Substitutions in a minibinder against a bacterial Mrr domain

The target is a bacterial protein containing a type IV restriction endonuclease Mrr domain, and the sequence used may be just one domain of it. The binding site lies near its N-terminus, on helices and the loops between them. The binder is a helical miniprotein of 81 residues.

Target sequence: MPWFDIIELLNRDPAVAHQIHARKWEEIIAGAYERAGFDEVTLTPRSGDLGRDVIAVKRGLGIVRVIDQVKAYGPGHLVTADDVRALLGVLQGDKASKGFLTTTSDFAPKLCDDILLKPFMPAQLELINGKALLARLRELAKKA

Starting binder: SAARFEREARRQLRALHRENAKGMSEEELLRRFDRIIRELIAIGLPDGVSASEILSFLLKEFGEELSLEEIAIIYRVLRDQ

Co-folded model of the target and the binder:
């Protein structure tokens, strides 16, 4: 798993997270869904996918369809409420079970308390900042 | 950071990607990157370029072109220096 070595690199030098190209973060996150046991994981083409960077499907009694949108922003470049609202539109149009907005940076203050966004969280929408992303990747790398 | 350093890095990586399009094993990629990184270190030493600066340069200039496997190999080679 090539991203296991990248997690080790990030543990030693967290600033490297902002030097890794956005497409590589999309690939890492897709690999994380595969490691987490999703049955079908699609890394969408770089162009024209309307903010559906990673699509993950888990099958059981029904079908769980997850969309993860990736914002590989630099330090201090915060994800805004407009970014989150755009993702909500995508989730509704796609009929996704749940969405994640995942960033290497952080979210604008009070996004999680936004009266128009909070009703969707955490059941339909989760916001994953850079610290939470790294923590989840570390845990997944340990589960051999 | 010197012009020669950048030209040599671009030349070596483009040649590697042409060869890898024909198929290379992970072992062959590791050996080739080890040689490339050693050459880049040698070129950069007179200008004070460190191994960490080589990593930053490669990620900045070639980050989209490099695969995750290639990035992992570059890290492993530099870690073992």
């Amino acid at each position: 798993m090539p991203w296991f070595d990248i997690i080790e690199l990030l543990n030693r030098d967290p600033a490297v997270a902002h030097q890794i190209h956005a497409r590589k973060w999309e690939e890492i996150i897709a690999g994380a869904y595969e490691r987490a046991g999703f049955d079908e994981v699609t890394l969408t083409p770089r162009s024209g996918d309307l903010g559906r960077d990673v699509i993950a499907v888990k099958r059981g009694l029904g079908i769980v369809r997850v969309i993860d949108q990736v914002k590989a922003y630099g330090p201090g470049h915060l994800v805004t409420a407009d970014d989150v609202r755009a993702l909500l539109g995508v989730l509704q149009g796609d009929k996704a079970s749940k969405g994640f907005l995942t960033t290497t940076s952080d979210f604008a203050p009070k996004l999680c308390d936004d009266i128009l966004l909070k009703p969707f969280m955490p059941a339909q929408l989760e916001l994953i900042n850079g610290k939470a992303l790294l923590a989840r990747l570390r845990e997944l790398a340990k589960k051999a | 950071s010197a012009a020669r350093f950048e030209r040599e890095a671009r030349r070596q990586l483009r040649a590697l990607h042409r060869e890898n399009a024909k198929g290379m094993s992970e072992e062959e990629l590791l050996r080739r990157f080890d040689r490339i990184i050693r050459e880049l270190i040698a070129i950069g030493l007179p200008d004070g370029v460190s191994a960490s600066e080589i990593l930053s340069f490669l990620l900045k200039e070639f980050g989209e072109e490099l695969s995750l496997e290639e990035i992992a190999i570059i890290y492993r080679v530099l870690r073992d220096q």

Every structure and every change in binding described here is a prediction, not a measurement. Each variant is built on, and compared with, the parent sequence, meaning the best design up to that point. All substitutions are in the binder.

1. What does L68F do, given that Leu68 in binder helix 4 rests against the target's Pro2, Lys24, Glu27 and Ile28? The substitution is predicted to be strongly deleterious and is discarded. The variant has no reliable bound structure. Phenylalanine keeps the hydrophobic character, so the likely trouble is a larger, rigid ring in a space that suits leucine.

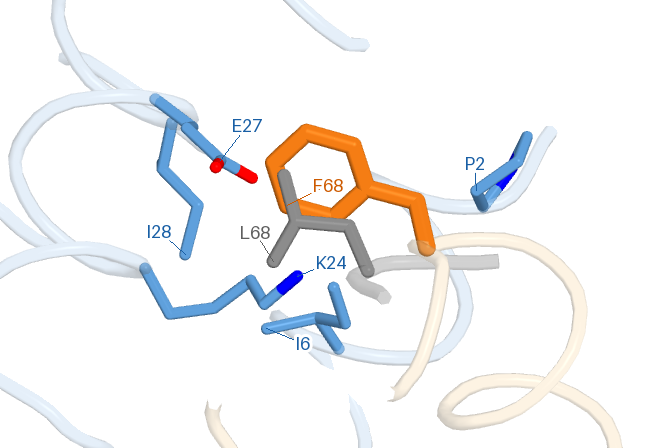
L68F is shown with target Pro2, Ile6, Lys24, Glu27 and Ile28, with the old side chain in gray, the new one in orange and target residues in blue. The close-ups each come from a single predicted structure, whose polar contacts are dashed; some don't hold up in repeat predictions, and the text doesn't count them.

2. In binder helix 3, Gly63 only grazes target His21 and Lys24, while Tyr75 in helix 4 lies against target Asp5, Glu8 and Leu9. How does G63L/Y75R fare? Predicted affinity decreases sharply, and the parent sequence stays. No dependable complex emerges. Leucine might crowd the glycine position, or arginine might be a poor stand-in for the ring, but this variant cannot separate the two.

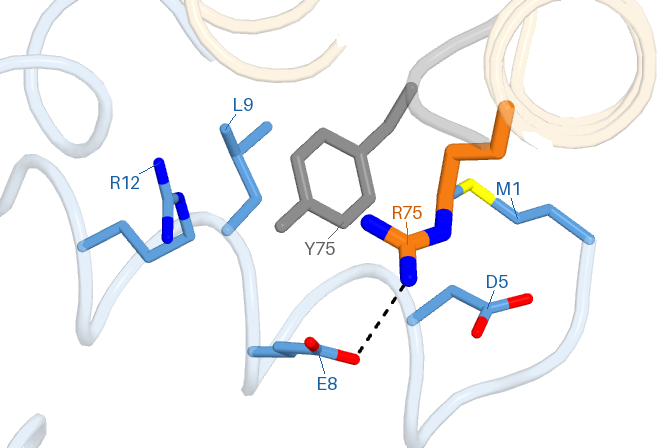
Y75R is shown with target Asp5, Glu8, Leu9 and Arg12.

3. Ile71, in binder helix 4, contacts target Ile6 and Lys24. What follows from I71N? The predicted effect is strongly negative, so isoleucine remains. The binder can no longer be placed with confidence. A polar amide is probably ill suited to a spot between an isoleucine and the hydrocarbon stem of a lysine.

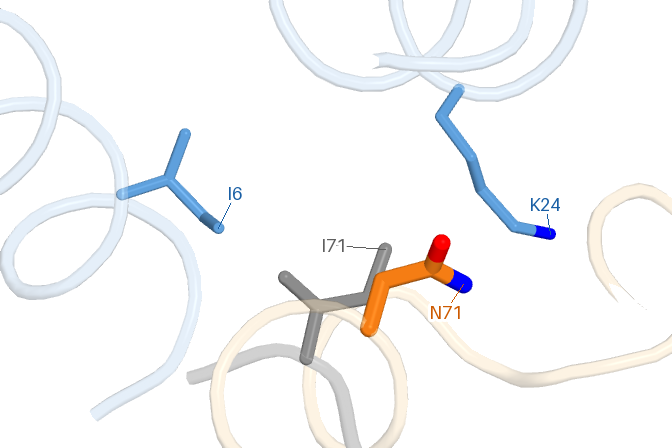
I71N is shown with target Ile6 and Lys24.

4. Glu69, in binder helix 4, makes only glancing contact with target Pro2. What is the effect of E69H? It is predicted to be beneficial, and the variant becomes the parent sequence. His69 now sits against that proline. A flat imidazole plausibly covers the proline ring better than a flexible, charged glutamate does.

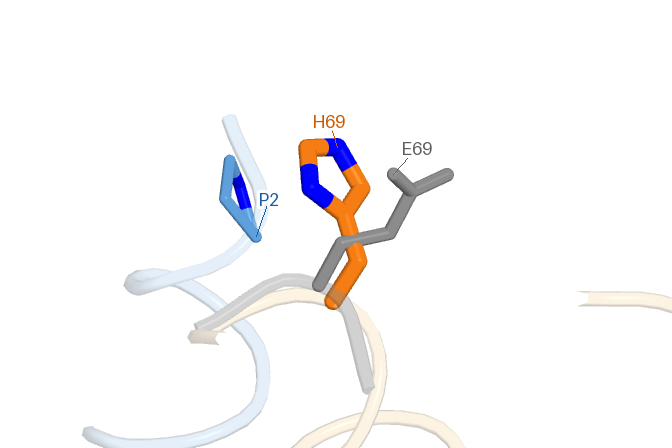
E69H is shown with target Pro2.

5. Leu58, in binder helix 3, has no persistent contact with the target. How does L58I compare? Predicted affinity falls steeply, and the substitution is dropped. Ile58 makes no lasting target contact either, so the contacts do not explain the result. A side chain that branches next to the backbone may disturb the binder's own helix packing.

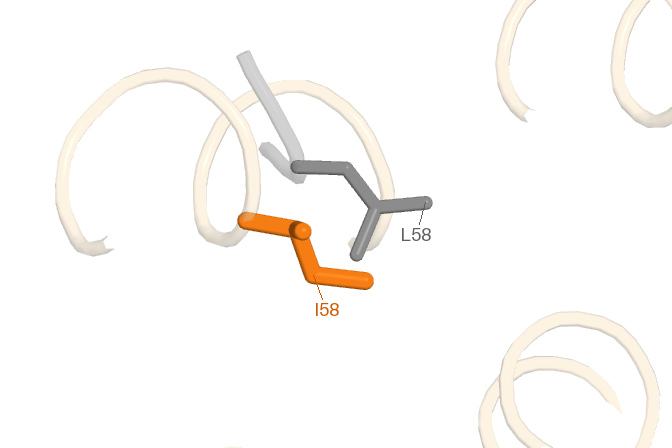
L58I is shown, with no target residue near enough to draw.

6. Leu66, in the loop between binder helices 3 and 4, forms a backbone hydrogen bond with target Lys24. What happens with L66V? Predicted affinity increases, and Val66 joins His69 in the parent sequence. The backbone bond survives. Elsewhere, binder Tyr75 gains a hydrogen bond to target Glu8, while binder Ser56 loses one to target Gln19. The smaller side chain may let the helices settle differently, though this exchange of bonds does not clearly account for the gain.

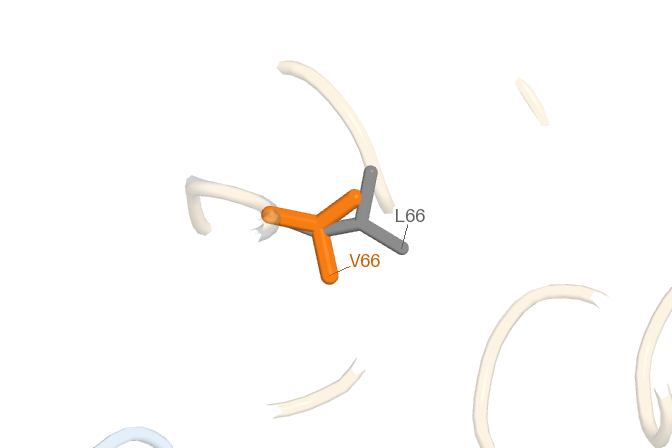
L66V is shown, with no target residue near enough to draw.

7. What about I41A, at a position in binder helix 2 with no regular target contact? The variant is predicted to be strongly deleterious and is set aside. Ala41 also stays clear of the target, so the interface offers no explanation. Removing most of a hydrophobic side chain may weaken the fold that supports the binding helices.

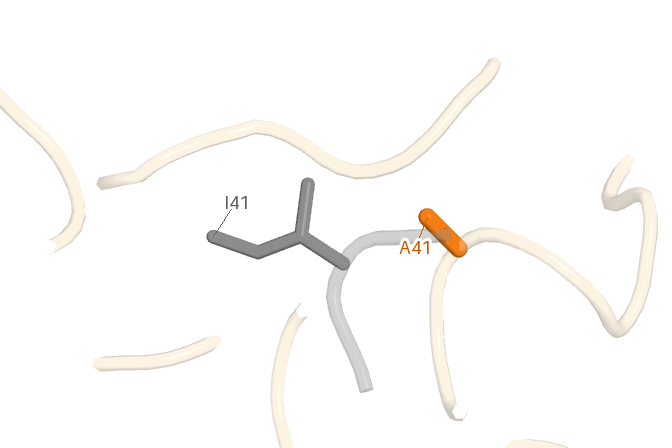
I41A is shown with the old binder overlaid on the new pose and no target residue in range.

8. Ser52, in binder helix 3, does not consistently reach the target. How does S52R perform? It is predicted to be neutral, so the parent sequence is unchanged. Arg52 lies against target Asp13 and forms a salt bridge with it, and binder Ser56 recovers its hydrogen bond to target Gln19. An exposed ion pair may barely repay the cost of shedding water and immobilizing a long side chain.

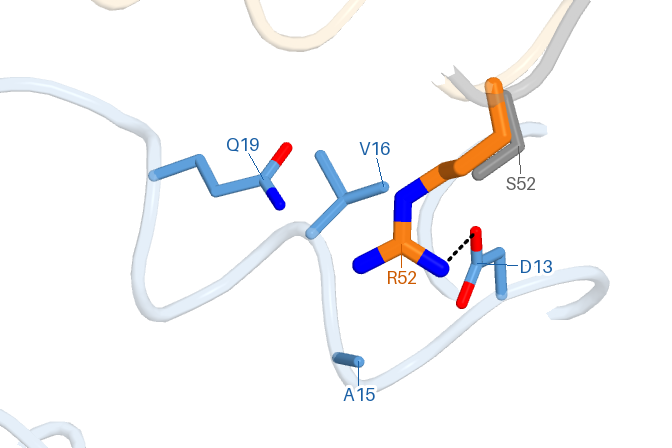
S52R is shown with target Asp13, Ala15, Val16 and Gln19.

9. Binder Tyr75 now contacts target Asp5, Glu8, Leu9 and Arg12, and hydrogen-bonds to that glutamate. What does Y75R do by itself? The predicted effect is large and negative, and tyrosine is retained. Again no trustworthy complex is found, so this substitution could be enough to explain variant 2. Despite the nearby acids, arginine probably loses the ring's packing and brings a positive charge close to target Arg12.

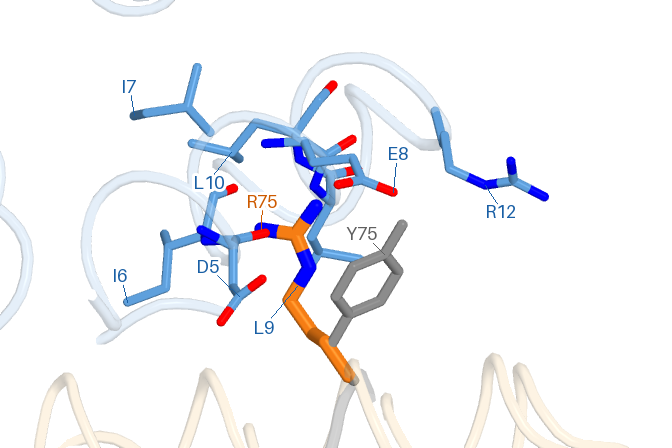
Y75R is overlaid on the earlier design's pose, with target residues including Asp5, Glu8, Leu9 and Arg12.

10. Leu59, in binder helix 3, leans on target Gln19. What is the consequence of L59G? Predicted affinity decreases greatly, and the variant is rejected. Its position on the target becomes uncertain. Glycine offers no side chain to pack and tends to destabilize helices, and either could contribute.

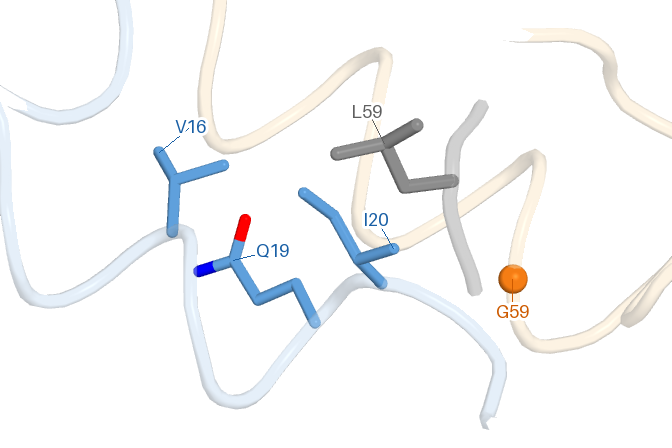
L59G is overlaid on the earlier design's pose, with target Val16, Gln19 and Ile20.

11. How does L59R fare at the same position, where leucine meets target Gln19? The predicted effect is negligible, and Leu59 stays. Arg59 hydrogen-bonds to the backbone of target His18 and contacts target His21, while binder Ser52 gains hydrogen bonds to target Asp13 and touches target Ala15. In exchange, binder Leu55 leaves target Leu9, and the hydrogen bonds from binder Val66 to target Lys24 and binder Tyr75 to target Glu8 disappear. The gains and losses appear to cancel.

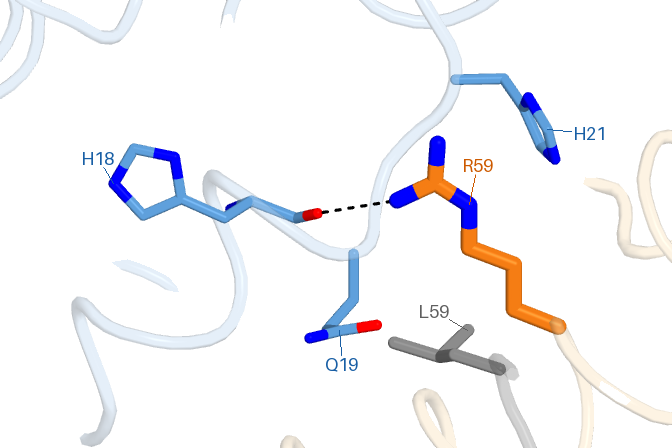
L59R is shown with target His18, Gln19 and His21, with the old binder overlaid on the new pose.

12. Neither Asn20 in binder helix 1 nor Ser52 in helix 3 keeps contact with the target. What comes of N20A/S52R? The pair is predicted to be beneficial, and both substitutions enter the parent sequence. Arg52 forms a salt bridge with target Asp13, while Ala20 remains away from the interface. Since S52R alone is predicted to be neutral, N20A seems to matter, perhaps because alanine favors helices. It is not tested alone, so it may act independently or only together with the arginine.

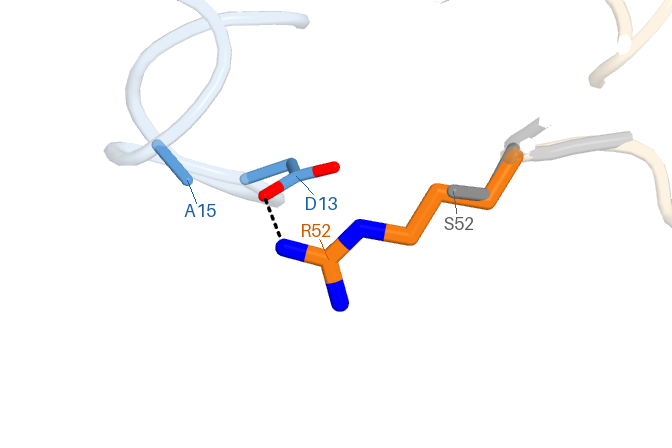
S52R is shown with target Asp13 and Ala15.

13. What does I71P do at the helix 4 position that touches target Ile6 and Lys24? It is predicted to be highly deleterious and is not kept. No convincing bound arrangement results. Proline lacks the amide hydrogen used in helical bonding and, like asparagine, probably cannot reproduce isoleucine's hydrophobic packing.

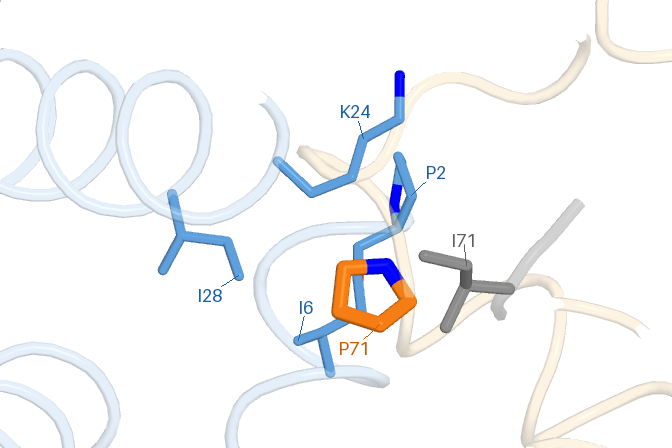
I71P is overlaid on the earlier design's pose, with target Pro2, Ile6, Lys24 and Ile28.

14. With binder Leu59 still against target Gln19, how does L59N compare? Predicted affinity drops substantially, leaving the parent sequence in place. Asn59 still touches that glutamine, and binder Arg52 picks up target Ala15. However, binder Leu55 loses target Leu9, binder Ala72 loses target Asp5, and binder Tyr75 loses a hydrogen bond to target Arg12. Leucine and arginine both favor helices and offer hydrocarbon surface, which may be what asparagine and glycine lack here.

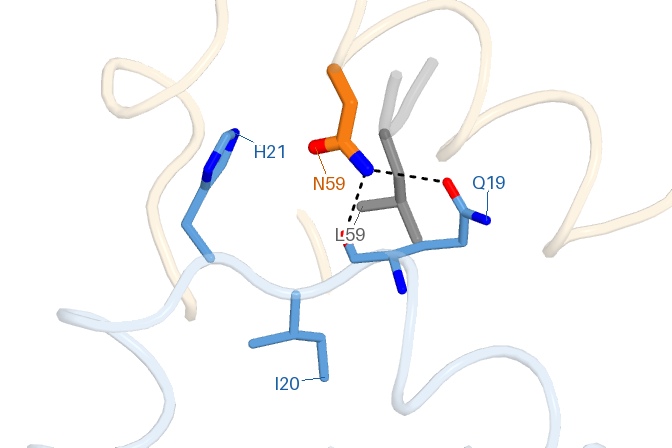
L59N is shown with target Gln19, Ile20 and His21, with the old binder overlaid on the new pose.

15. In the parent sequence, Tyr75 covers target Asp5, Glu8 and Leu9 and hydrogen-bonds to target Glu8 and Arg12. What results from Y75M? The predicted effect is strongly negative, so tyrosine stays. Met75 contacts only target Leu9. Binder Leu68 gains contact with target Pro2, but binder Arg79 comes close to the like charge of target Arg12. Together with Y75R, this suggests that the position needs tyrosine's combination of a broad ring and a hydroxyl.

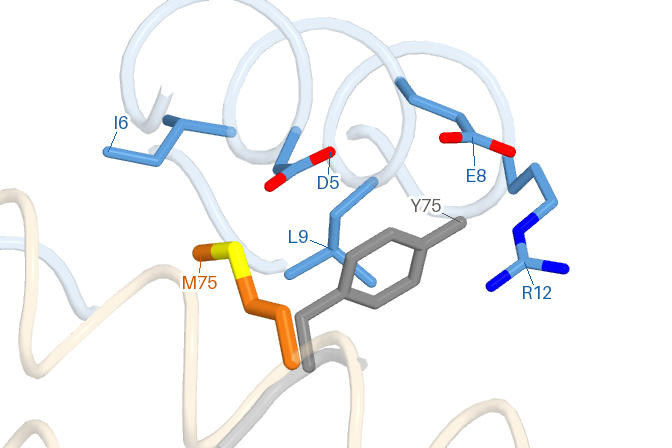
Y75M is shown with target Asp5, Ile6, Glu8, Leu9 and Arg12.

16. Ala72, in binder helix 4, sits against target Pro2 and Asp5. What is the outcome of A72L? A large decrease in affinity is predicted, and alanine is kept. Leu72 holds both contacts and adds target Ile6, but binder Leu55, Leu68 and Tyr75 lose contact with target Leu9, Glu27 and Asp5, respectively. The extra bulk probably props the surfaces apart.

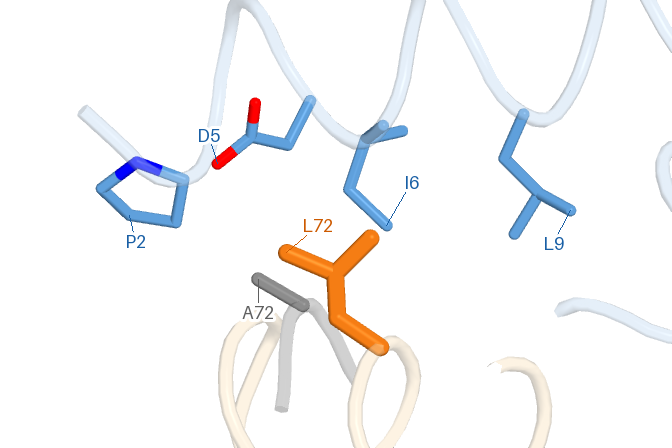
A72L is shown with target Pro2, Asp5, Ile6 and Leu9.

17. Binder Arg52 forms a salt bridge with target Asp13, and Ser67 in the binder loop just brushes target Lys24. How does R52E/S67T fare? The pair is predicted to be strongly deleterious, and neither substitution is carried forward. Glu52 puts a negative charge beside the aspartate, while Thr67 touches the lysine as lightly as serine does. Repulsion is a plausible cause, but the two substitutions are not tested separately.

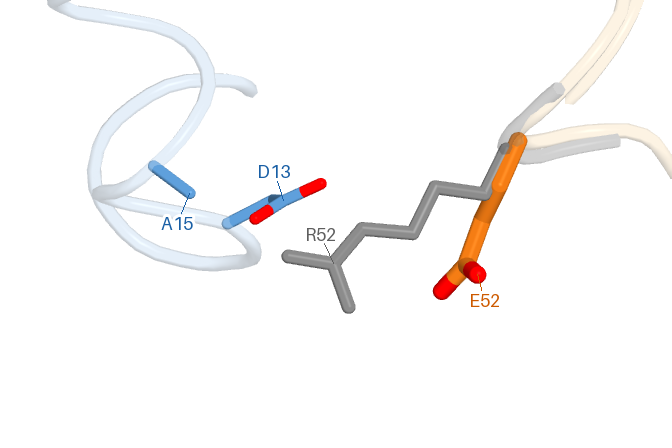
R52E is shown with target Asp13 and Ala15.

18. Leu55, in binder helix 3, contacts target Leu9. What does L55F do? Predicted affinity decreases, though less severely than with L68F, and leucine remains. Phe55 keeps target Leu9 and reaches target Val16, but binder Leu68 loses a contact it has by now made with target Ile6. The ring may gain local contact at the expense of the fit along helix 4.

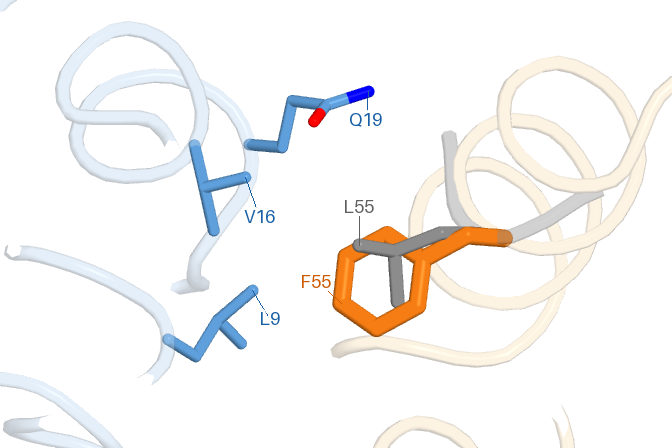
L55F is shown with target Leu9, Val16 and Gln19.

The best design overall is variant 12, which carries N20A/S52R/L66V/E69H. Its predicted binding is far better than that of the starting binder, and its interface is modelled with confidence.

Final binder: SAARFEREARRQLRALHREAAKGMSEEELLRRFDRIIRELIAIGLPDGVSAREILSFLLKEFGEEVSLHEIAIIYRVLRDQ

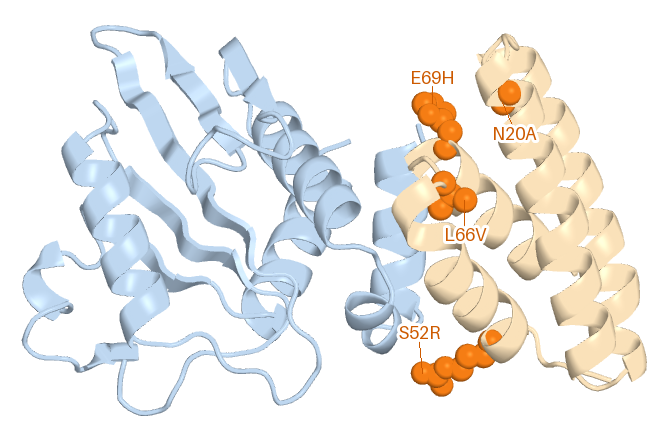
The whole final complex is shown with the target in pale blue, the binder in pale orange and the side chains that differ from the start as orange spheres.

The predictions favor an interface carried by binder helix 4, with closely fitted side chains. Leu68 and Ile71 supply aliphatic packing against target Ile6 and Lys24, and the leucine also reaches target Glu27 and Ile28. A small residue at binder position 72 and histidine at 69 suit the area around target Pro2. Binder Tyr75 provides a ring over target Asp5, Glu8 and Leu9, along with hydrogen bonds to target Glu8 and Arg12. Binder Arg76 and Arg79 form salt bridges with target Asp5 and Glu8, although neither is varied here.

Along binder helix 3, the predictions favor leucine at 55 against target Leu9 and a helix-forming residue with hydrocarbon surface at 59, either leucine or arginine. Arginine at 52, facing target Asp13, is favored in company with binder Ala20. In the loop, valine is preferred to leucine at 66, where the backbone bonds to target Lys24.

The changes to avoid, according to these predictions, are extra bulk at binder positions 55, 68 and 72, asparagine or proline at 71, glycine or asparagine at 59, arginine or methionine at 75, and probably an acid at 52. Binder Ile41 and Leu58 are also best preserved, even though neither keeps contact with the target.